Edits to a nanobody against an ArsR-type helix-turn-helix protein

The surface that the binder covered combined hydrophobic helical side chains with a charged loop and the edges of nearby strands. It belonged to an HTH arsR-type domain-containing protein from a Flavobacteriia bacterium, and the binder was a 120-residue nanobody. All structures and statements about binding here came from computation, and none from experiment.

Target sequence: MYKYTGLFKALSDETRLRILHILMVAEKELCACEFTDVLEVTTYNISKHIKILKNANLIAERKEGRWVYYSIKTNKANFHNYIQKAILEMENAQLKKDIKELGERLKLRIDETCPVGVQKGHLKSKSGIKCC

Starting binder sequence: QVQLVESGGGLVQPGGSLRLSCAASGFTVGDKAMSWVRQAPGEGFEWVSSILRKGYTIDGDSAKGRFTTSRDDAKNTLYLQMSNLQPEDTGVYYCATPQIGDYYGGLDSWGQGTQVTVSS

Computed backbone of the complex, before any changes:
């Protein structure tokens, strides 16, 4: 029973649902800086939510050199597939904005990679940023 | 399984227009992110545009303002409307999808491509 309650607890947060939603909409790996810019949530809070989603086996992590990418975790179980479909069907003003911001952020990629860091707020210059 | 068939390429004069089609089978075009990529003679692949799940489109620098990506769910077909074509747009155009059944990483399924030639 703890596997299911842990899963639903991980899903019971606005920011975590938004993270999962844009990963599903994009069908791409995203990095922490992209979540920060798209969702307008600090890098610190993104890292916290990512850890919770990883521990719930909802997202996968891939390290490439100093870059870390996240994607929806693939799973054969119907239960997880139904949860992912339910999340994708969510619709409101914030989620529509997230999709728009996702599209704008993905335009900054070179060759399907994320070479630039966080672009919004009082953030470090792109030089030395290692979110991608 | 998943099959993608591009069509609509051809020879066109500079400033002309073409509409490329990508007929899909084995999945519903509205259920997956899809992309157009192209390859000029002797060059690598260049990303042209994408349409995300839920219909938001992203244009690459070379496509901005001239190309429009759309889909028709009833025909299960992705389109690339190209206008104001220039010789630099010459190449083979492909449509592609992410890996089947998984949301992890890269483009996995590609069509055979359709040739676009822009020449006087």
């Amino acid at each position: 029973m703890y596997k299911y309650t842990g899963l639903f607890k991980a899903l019971s947060d606005e920011t975590r649902l938004r993270i999962l939603h844009i990963l599903m909409v994009a069908e791409k790996e995203l990095c922490a800086c992209e979540f920060t810019d798209v969702l307008e949530v600090t890098t610190y809070n993104i890292s916290k939510h990512i850890k919770i989603l990883k521990n719930a086996n909802l997202i996968a992590e891939r390290k490439e050199g100093r870059w870390v990418y996240y994607s929806i975790k693939t799973n054969k179980a119907n239960f997880h597939n139904y949860i992912q479909k339910a999340i994708l069907e969510m619709e409101n003003a914030q989620l529509k904005k997230d999709i728009k911001e996702l599209g704008e952020r993905l335009k900054l990629r070179i060759d399907e990679t994320c070479p630039v860091g966080v672009q919004k707020g009082h953030l470090k210059s792109k030089s030395g940023i290692k979110c991608c | 399984q998943v099959q993608l068939v591009e069509s609509g390429g051809g020879l066109v004069q500079p400033g002309g227009s073409l509409r490329l089609s990508c007929a899909a089978s084995g999945f519903t075009v509205g259920d997956k992110a899809m992309s157009w990529v192209r390859q000029a003679p002797g060059e690598g692949f260049e990303w042209v545009s994408s349409i995300l799940r839920k219909g938001y489109t992203i244009d690459g620098d070379s496509a901005k303002g001239r190309f429009t990506t759309s889909r028709d769910d009833a025909k299960n077909t992705l389109y690339l409307q190209m206008s104001n074509l220039q010789p630099e747009d010459t190449g083979v155009y492909y449509c592609a999808t992410p890996q089947i059944g998984d949301y992890y990483g890269g483009l996995d399924s590609w069509g055979q491509g359709t040739q676009v030639t822009v020449s006087s």

Residues were numbered sequentially along each chain, not by an antibody scheme. Initially, the binder's CDR2 lay across the target's helices, CDR1 met target E27, and CDR3 reached the strands and adjoining loops. Each step edited the template, meaning the best design so far, and was compared with it.

In the first step, L52I in CDR2 was predicted to reduce affinity greatly. Binder L52 had rested against target V25 and L102, whereas the variant could not be placed reliably. Isoleucine is just as hydrophobic but branches nearer the backbone, so this site probably discriminated by shape. Leucine was kept.

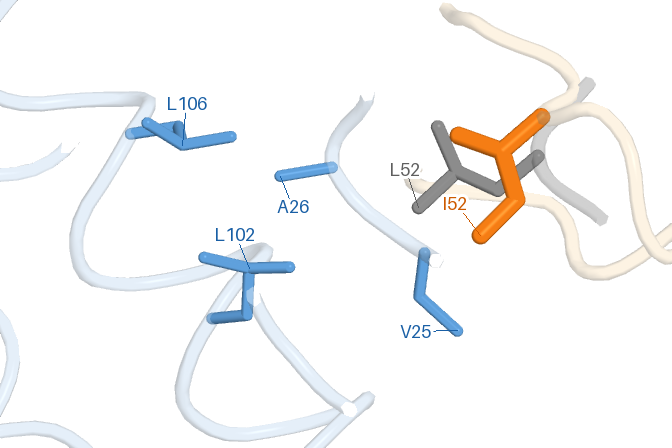
L52I near target V25, A26, L102 and L106, with the old side chain gray, the new one orange and target residues blue. Here and below, any dashes link polar atoms that lie close in one sampled model; a bond that most other predictions lack is treated as absent in the text.

D102Y in CDR3 rendered the binder neither more nor less potent in the model. The aspartate had leaned on target T74. The tyrosine only grazed target A60, S71, I72 and T74, and binder Y104 lost its contact with target R62. The ring apparently found no snug site, and the template stood.

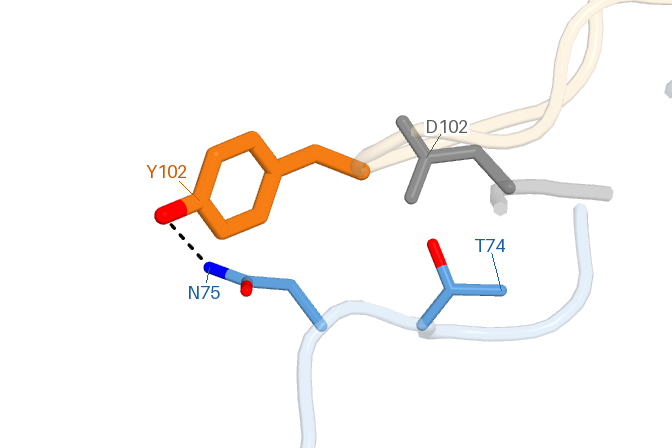
D102Y near target T74 and N75, with the old binder laid onto the new pose.

With L52R, predicted binding was severely impaired. No dependable pose emerged to replace the packing of leucine against target V25 and L102. A long, charged side chain plausibly suited this hydrophobic spot poorly, and the edit was dropped.

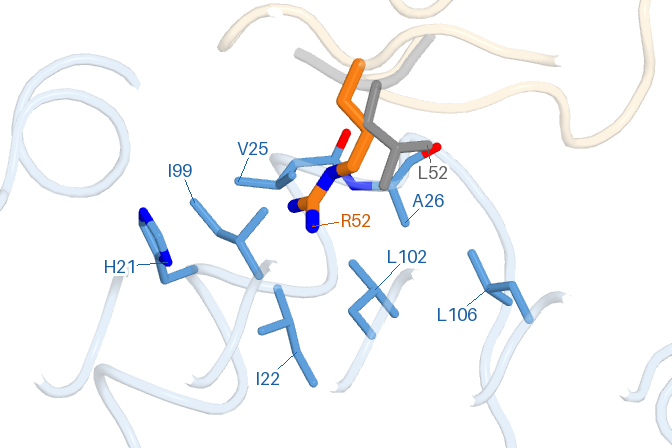
L52R laid onto the earlier pose, near target H21, V25, I99 and L102.

The next step combined Y56R in CDR2 with Y104A in CDR3, and the computed consequence for complex formation was a large loss. Binder Y56 had covered target I99, K100 and G103, and binder Y104 had lain against target E29 and R62. With both rings gone, the binder's position became uncertain. Neither edit could be blamed individually, and neither was kept.

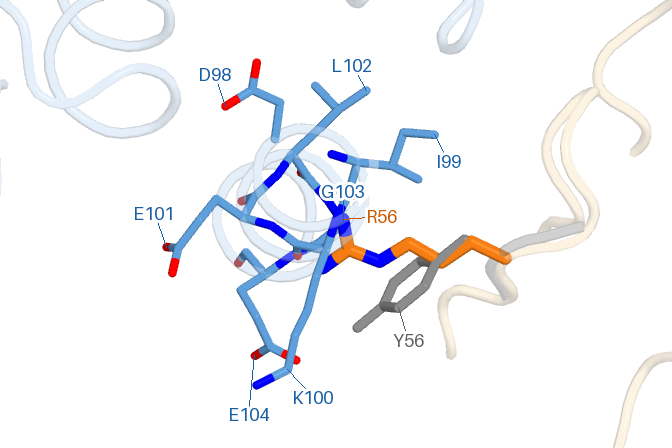
Y56R laid onto the earlier pose, near target I99, K100, G103 and E104.

I58L in CDR2 made predicted binding weaker. The isoleucine had sat against target G103, L106 and K107 on a helix face, and the leucine variant had no reliable pose. Moving the branch point may have spoiled the fit, so the edit was discarded.

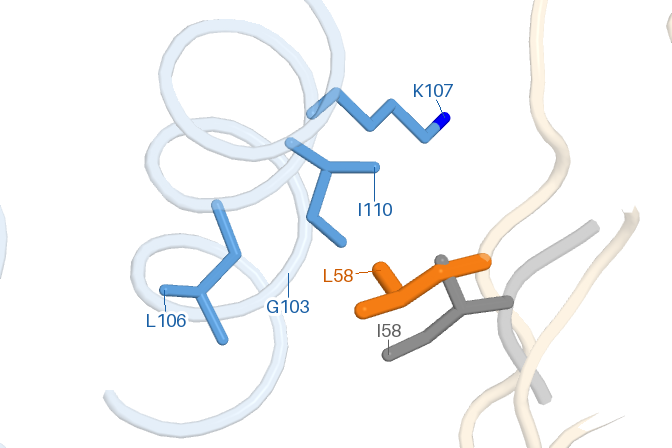
I58L near target G103, L106, K107 and I110.

I58V, at the same position, was modelled as roughly affinity-neutral. Valine still met target G103 but no longer reached L106 or K107. It shares the branching of isoleucine, which may explain why it was tolerated where leucine was not. The template was unchanged.

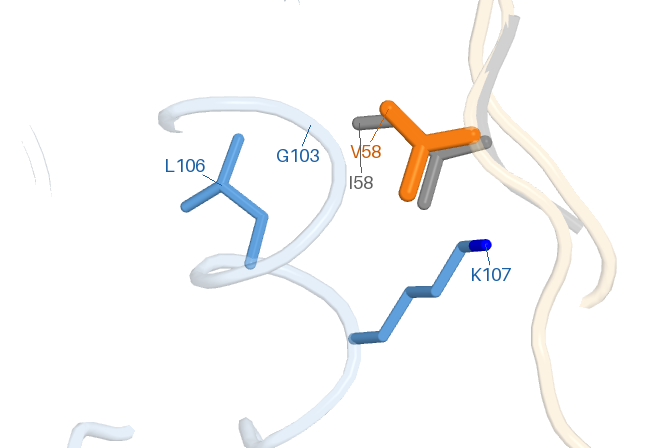
I58V near target G103, L106 and K107.

Y56F rendered the binder less potent by prediction. Tyrosine had packed against target I99, K100 and G103, while the phenylalanine variant gave no trustworthy arrangement. Only a hydroxyl had been removed, which suggested a role for that polar group. Tyrosine stayed.

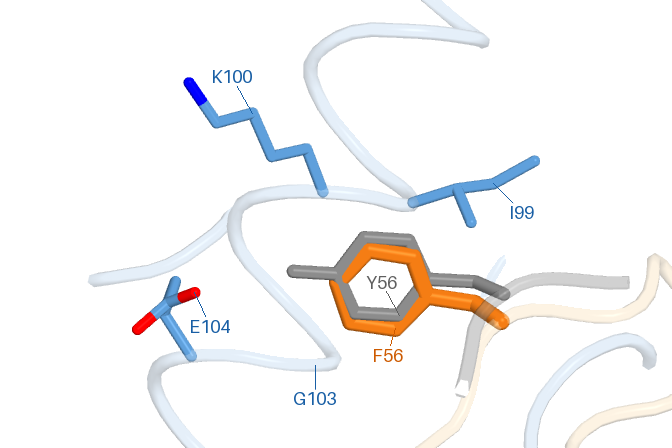
Y56F near target I99, K100, G103 and E104.

With D108Y in CDR3, predicted binding was improved. The aspartate had made no lasting contact with the target, whereas the tyrosine formed hydrogen bonds to target K28 and E112. Its longer reach, and a hydroxyl able both to donate and to accept, probably outweighed the accompanying loss of contact between binder Y104 and target R62. This variant became the template.

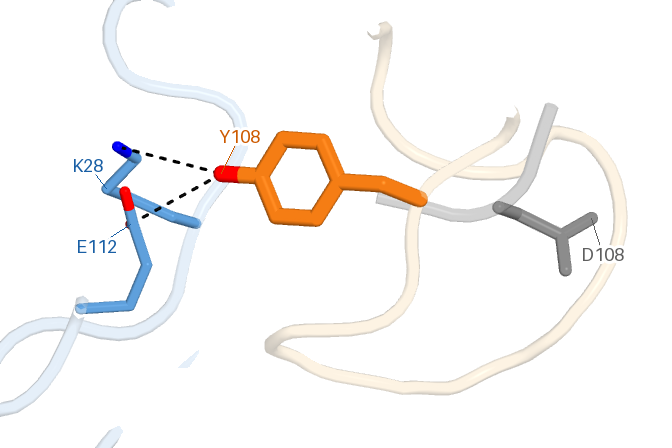
D108Y near target K28 and E112.

Y56F was then made in this template, and the computed consequence for complex formation was a loss. The phenylalanine lay on target I99, K100 and G103 just as tyrosine had, so packing did not explain the difference. The result again pointed to the hydroxyl, and the edit was dropped.

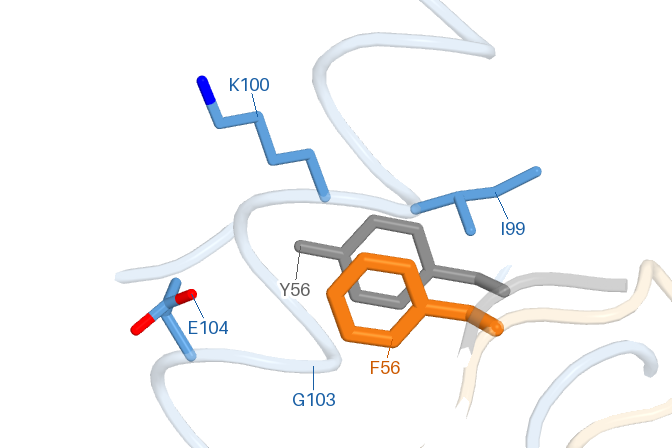
Y56F in the Y108 background, near target I99, K100, G103 and E104.

I58Y made predicted binding stronger. Tyrosine touched the same target residues as isoleucine, G103, L106 and K107, and the binder shifted on the target. A flat ring may have fitted the helix better where glycine left it open, although the contacts alone did not establish this. The edit was carried forward.

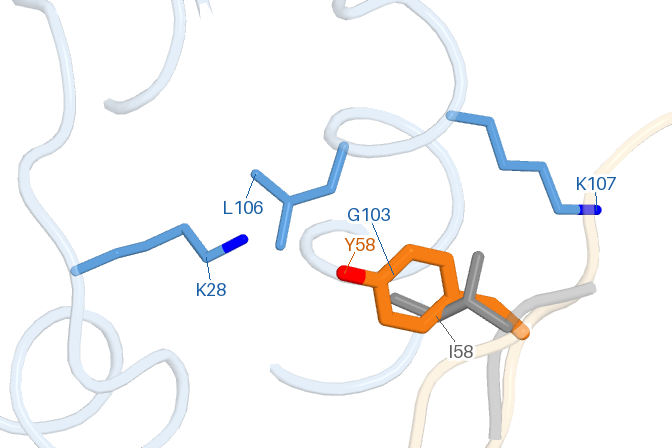
I58Y near target K28, G103, L106 and K107.

K32R in CDR1 and Y104R in CDR3, made together, were predicted to enhance affinity. Binder R32 preserved the packing and salt bridge that lysine had made with target E27. Binder Y104 had by then only brushed target E29, S71, I72 and T74, whereas R104 settled against target A60 and R62. The pose moved, and new hydrogen bonds joined binder Y103 to target E27 and the backbone of binder G105 to target E29. Better seating of CDR3 was a plausible cause, but the credit could not be divided. Both edits entered the template.

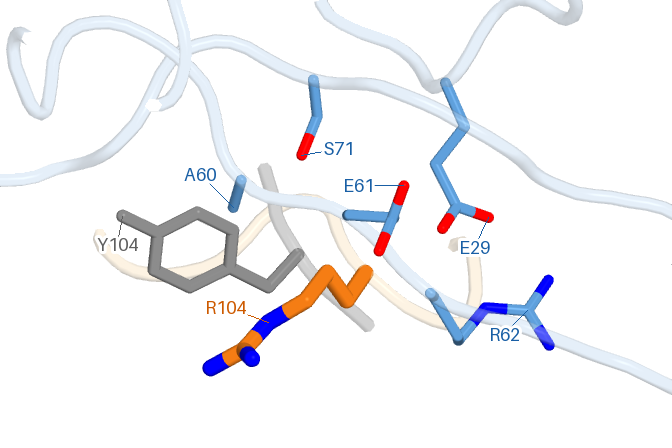
Y104R near target E29, A60, R62 and S71, with the old binder laid onto the new pose.

G101D in CDR3 left the binder about equally potent in the model. The pose shifted, but aspartate retained the hydrogen bond that glycine had made to target T74. That bond used the binder's backbone, which probably made the side chain unimportant. Glycine was retained.

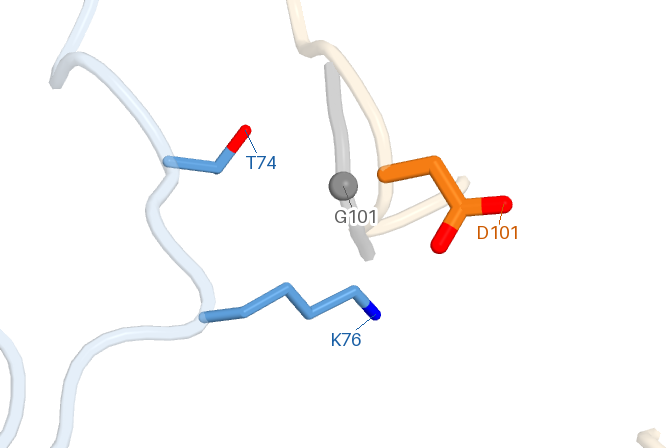
G101D near target T74 and K76.

With Y58F in CDR2 and L107I in CDR3 together, predicted binding was impaired. Binder F58 still lay on target G103, L106 and K107, and binder position 107 had no persistent target contact before or after, although the pose changed. Either the missing hydroxyl or an altered CDR3 shape might have been responsible, and the contacts could not distinguish them. Neither edit was adopted.

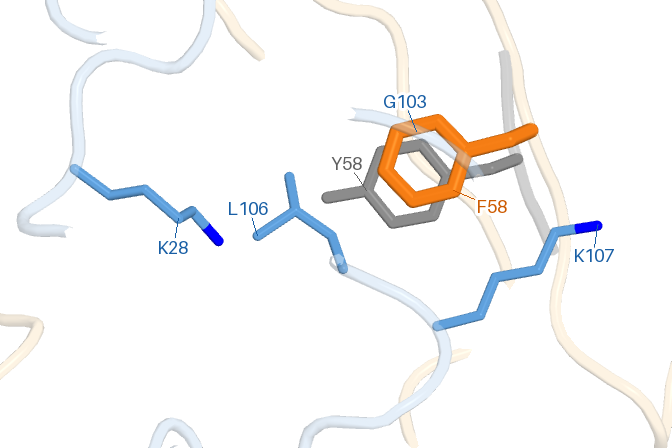
Y58F near target K28, G103, L106 and K107.

For P98N in CDR3, the computed effect on complex formation was a loss. Proline had pressed against target E27, which asparagine scarcely reached. The binder moved and lost the hydrogen bonds from its G101, Y103 and G105 to target T74, E27 and E29, respectively. The rigid proline had probably held the loop in shape for these bonds, and it was kept.

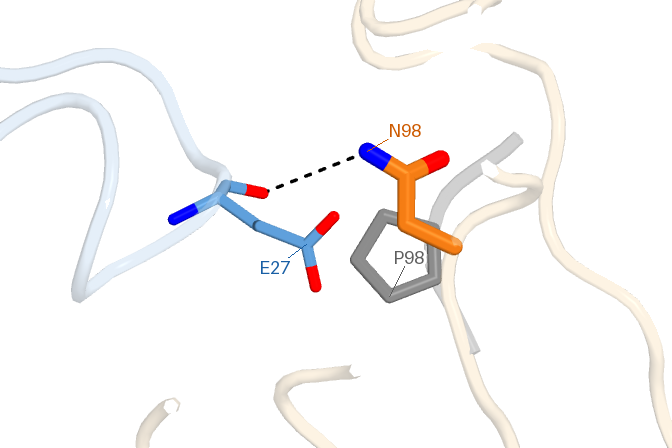
P98N near target E27.

Y108I made predicted binding weaker. In this template, binder Y108 only skimmed target K28, V116, G117 and V118. Isoleucine made no stable contact, and the backbone bond from binder G105 to target E29 disappeared. The tyrosine may therefore have supported the loop as well as touching the target, and it stayed.

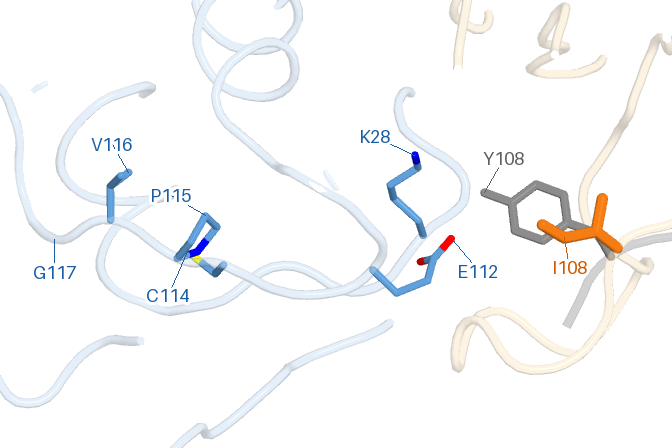
Y108I near target K28, E112, V116 and G117.

G101I was modelled as approximately affinity-neutral. Despite a change of pose, the binder's backbone again bonded to target T74. Tolerance of both an acidic and a hydrophobic residue suggested that the main chain did the work here. The template stood.

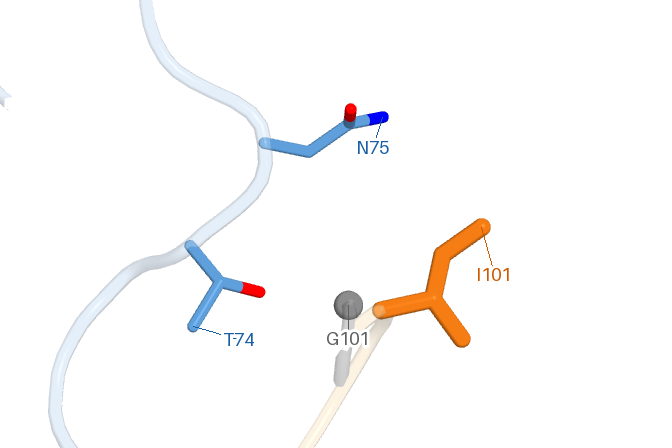
G101I near target T74 and N75.

D59E in CDR2 rendered the binder neither more nor less potent by prediction. Both acids made only glancing contact with target K107, although the pose shifted. The extra length yielded no salt bridge, and the edit was not kept.

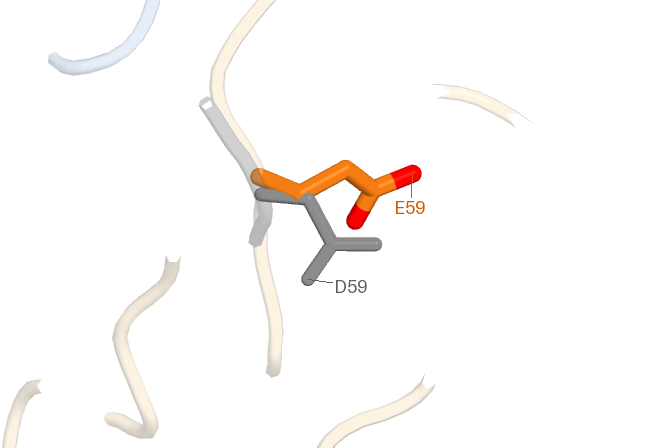
D59E, with no target residue close enough to be drawn.

The best design overall carried K32R, I58Y, Y104R and D108Y. It was predicted to bind far better than the starting nanobody, and its interface was modelled with confidence.

Final binder sequence: QVQLVESGGGLVQPGGSLRLSCAASGFTVGDRAMSWVRQAPGEGFEWVSSILRKGYTYDGDSAKGRFTTSRDDAKNTLYLQMSNLQPEDTGVYYCATPQIGDYRGGLYSWGQGTQVTVSS

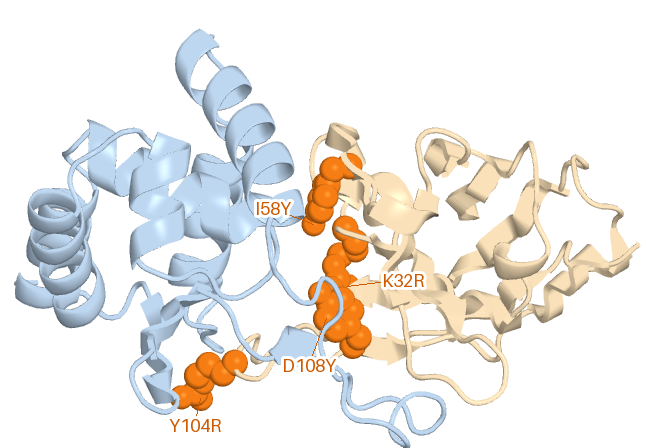
The whole final complex, with the target pale blue, the binder pale orange and the side chains that differ from the start as orange spheres.

On the target's helices, the predictions favored a closely fitted CDR2. This meant leucine at binder position 52 against target V25 and L102, tyrosine at 58 over target G103, L106 and K107, and tyrosine at 56 over target I99, K100 and G103. In the final model Y56 also hydrogen-bonded to target E104, consistent with the value of its hydroxyl. Binder R53 and K54, never edited, anchored this region through the target backbone at M24, V25, L88 and M90 and through target H21. Framework W47 and W110 added packing against target E112 and V118.

At the charged loop, the predictions favored basic and hydrogen-bonding partners for target E27, supplied by binder R32, R53, Y103 and the backbone of A33. They also favored a CDR3 with proline at 98, tyrosine at 108 and backbone bonds to target E29 and T74. Arginine at 104 lay against target A60 and R62, though it was tested only alongside R32. Binder positions 59, 101 and 102 tolerated the replacements tried, without clear gain. The predictions argued against isoleucine or arginine at 52, leucine at 58, loss of the hydroxyl at 56, asparagine at 98 and isoleucine at 108.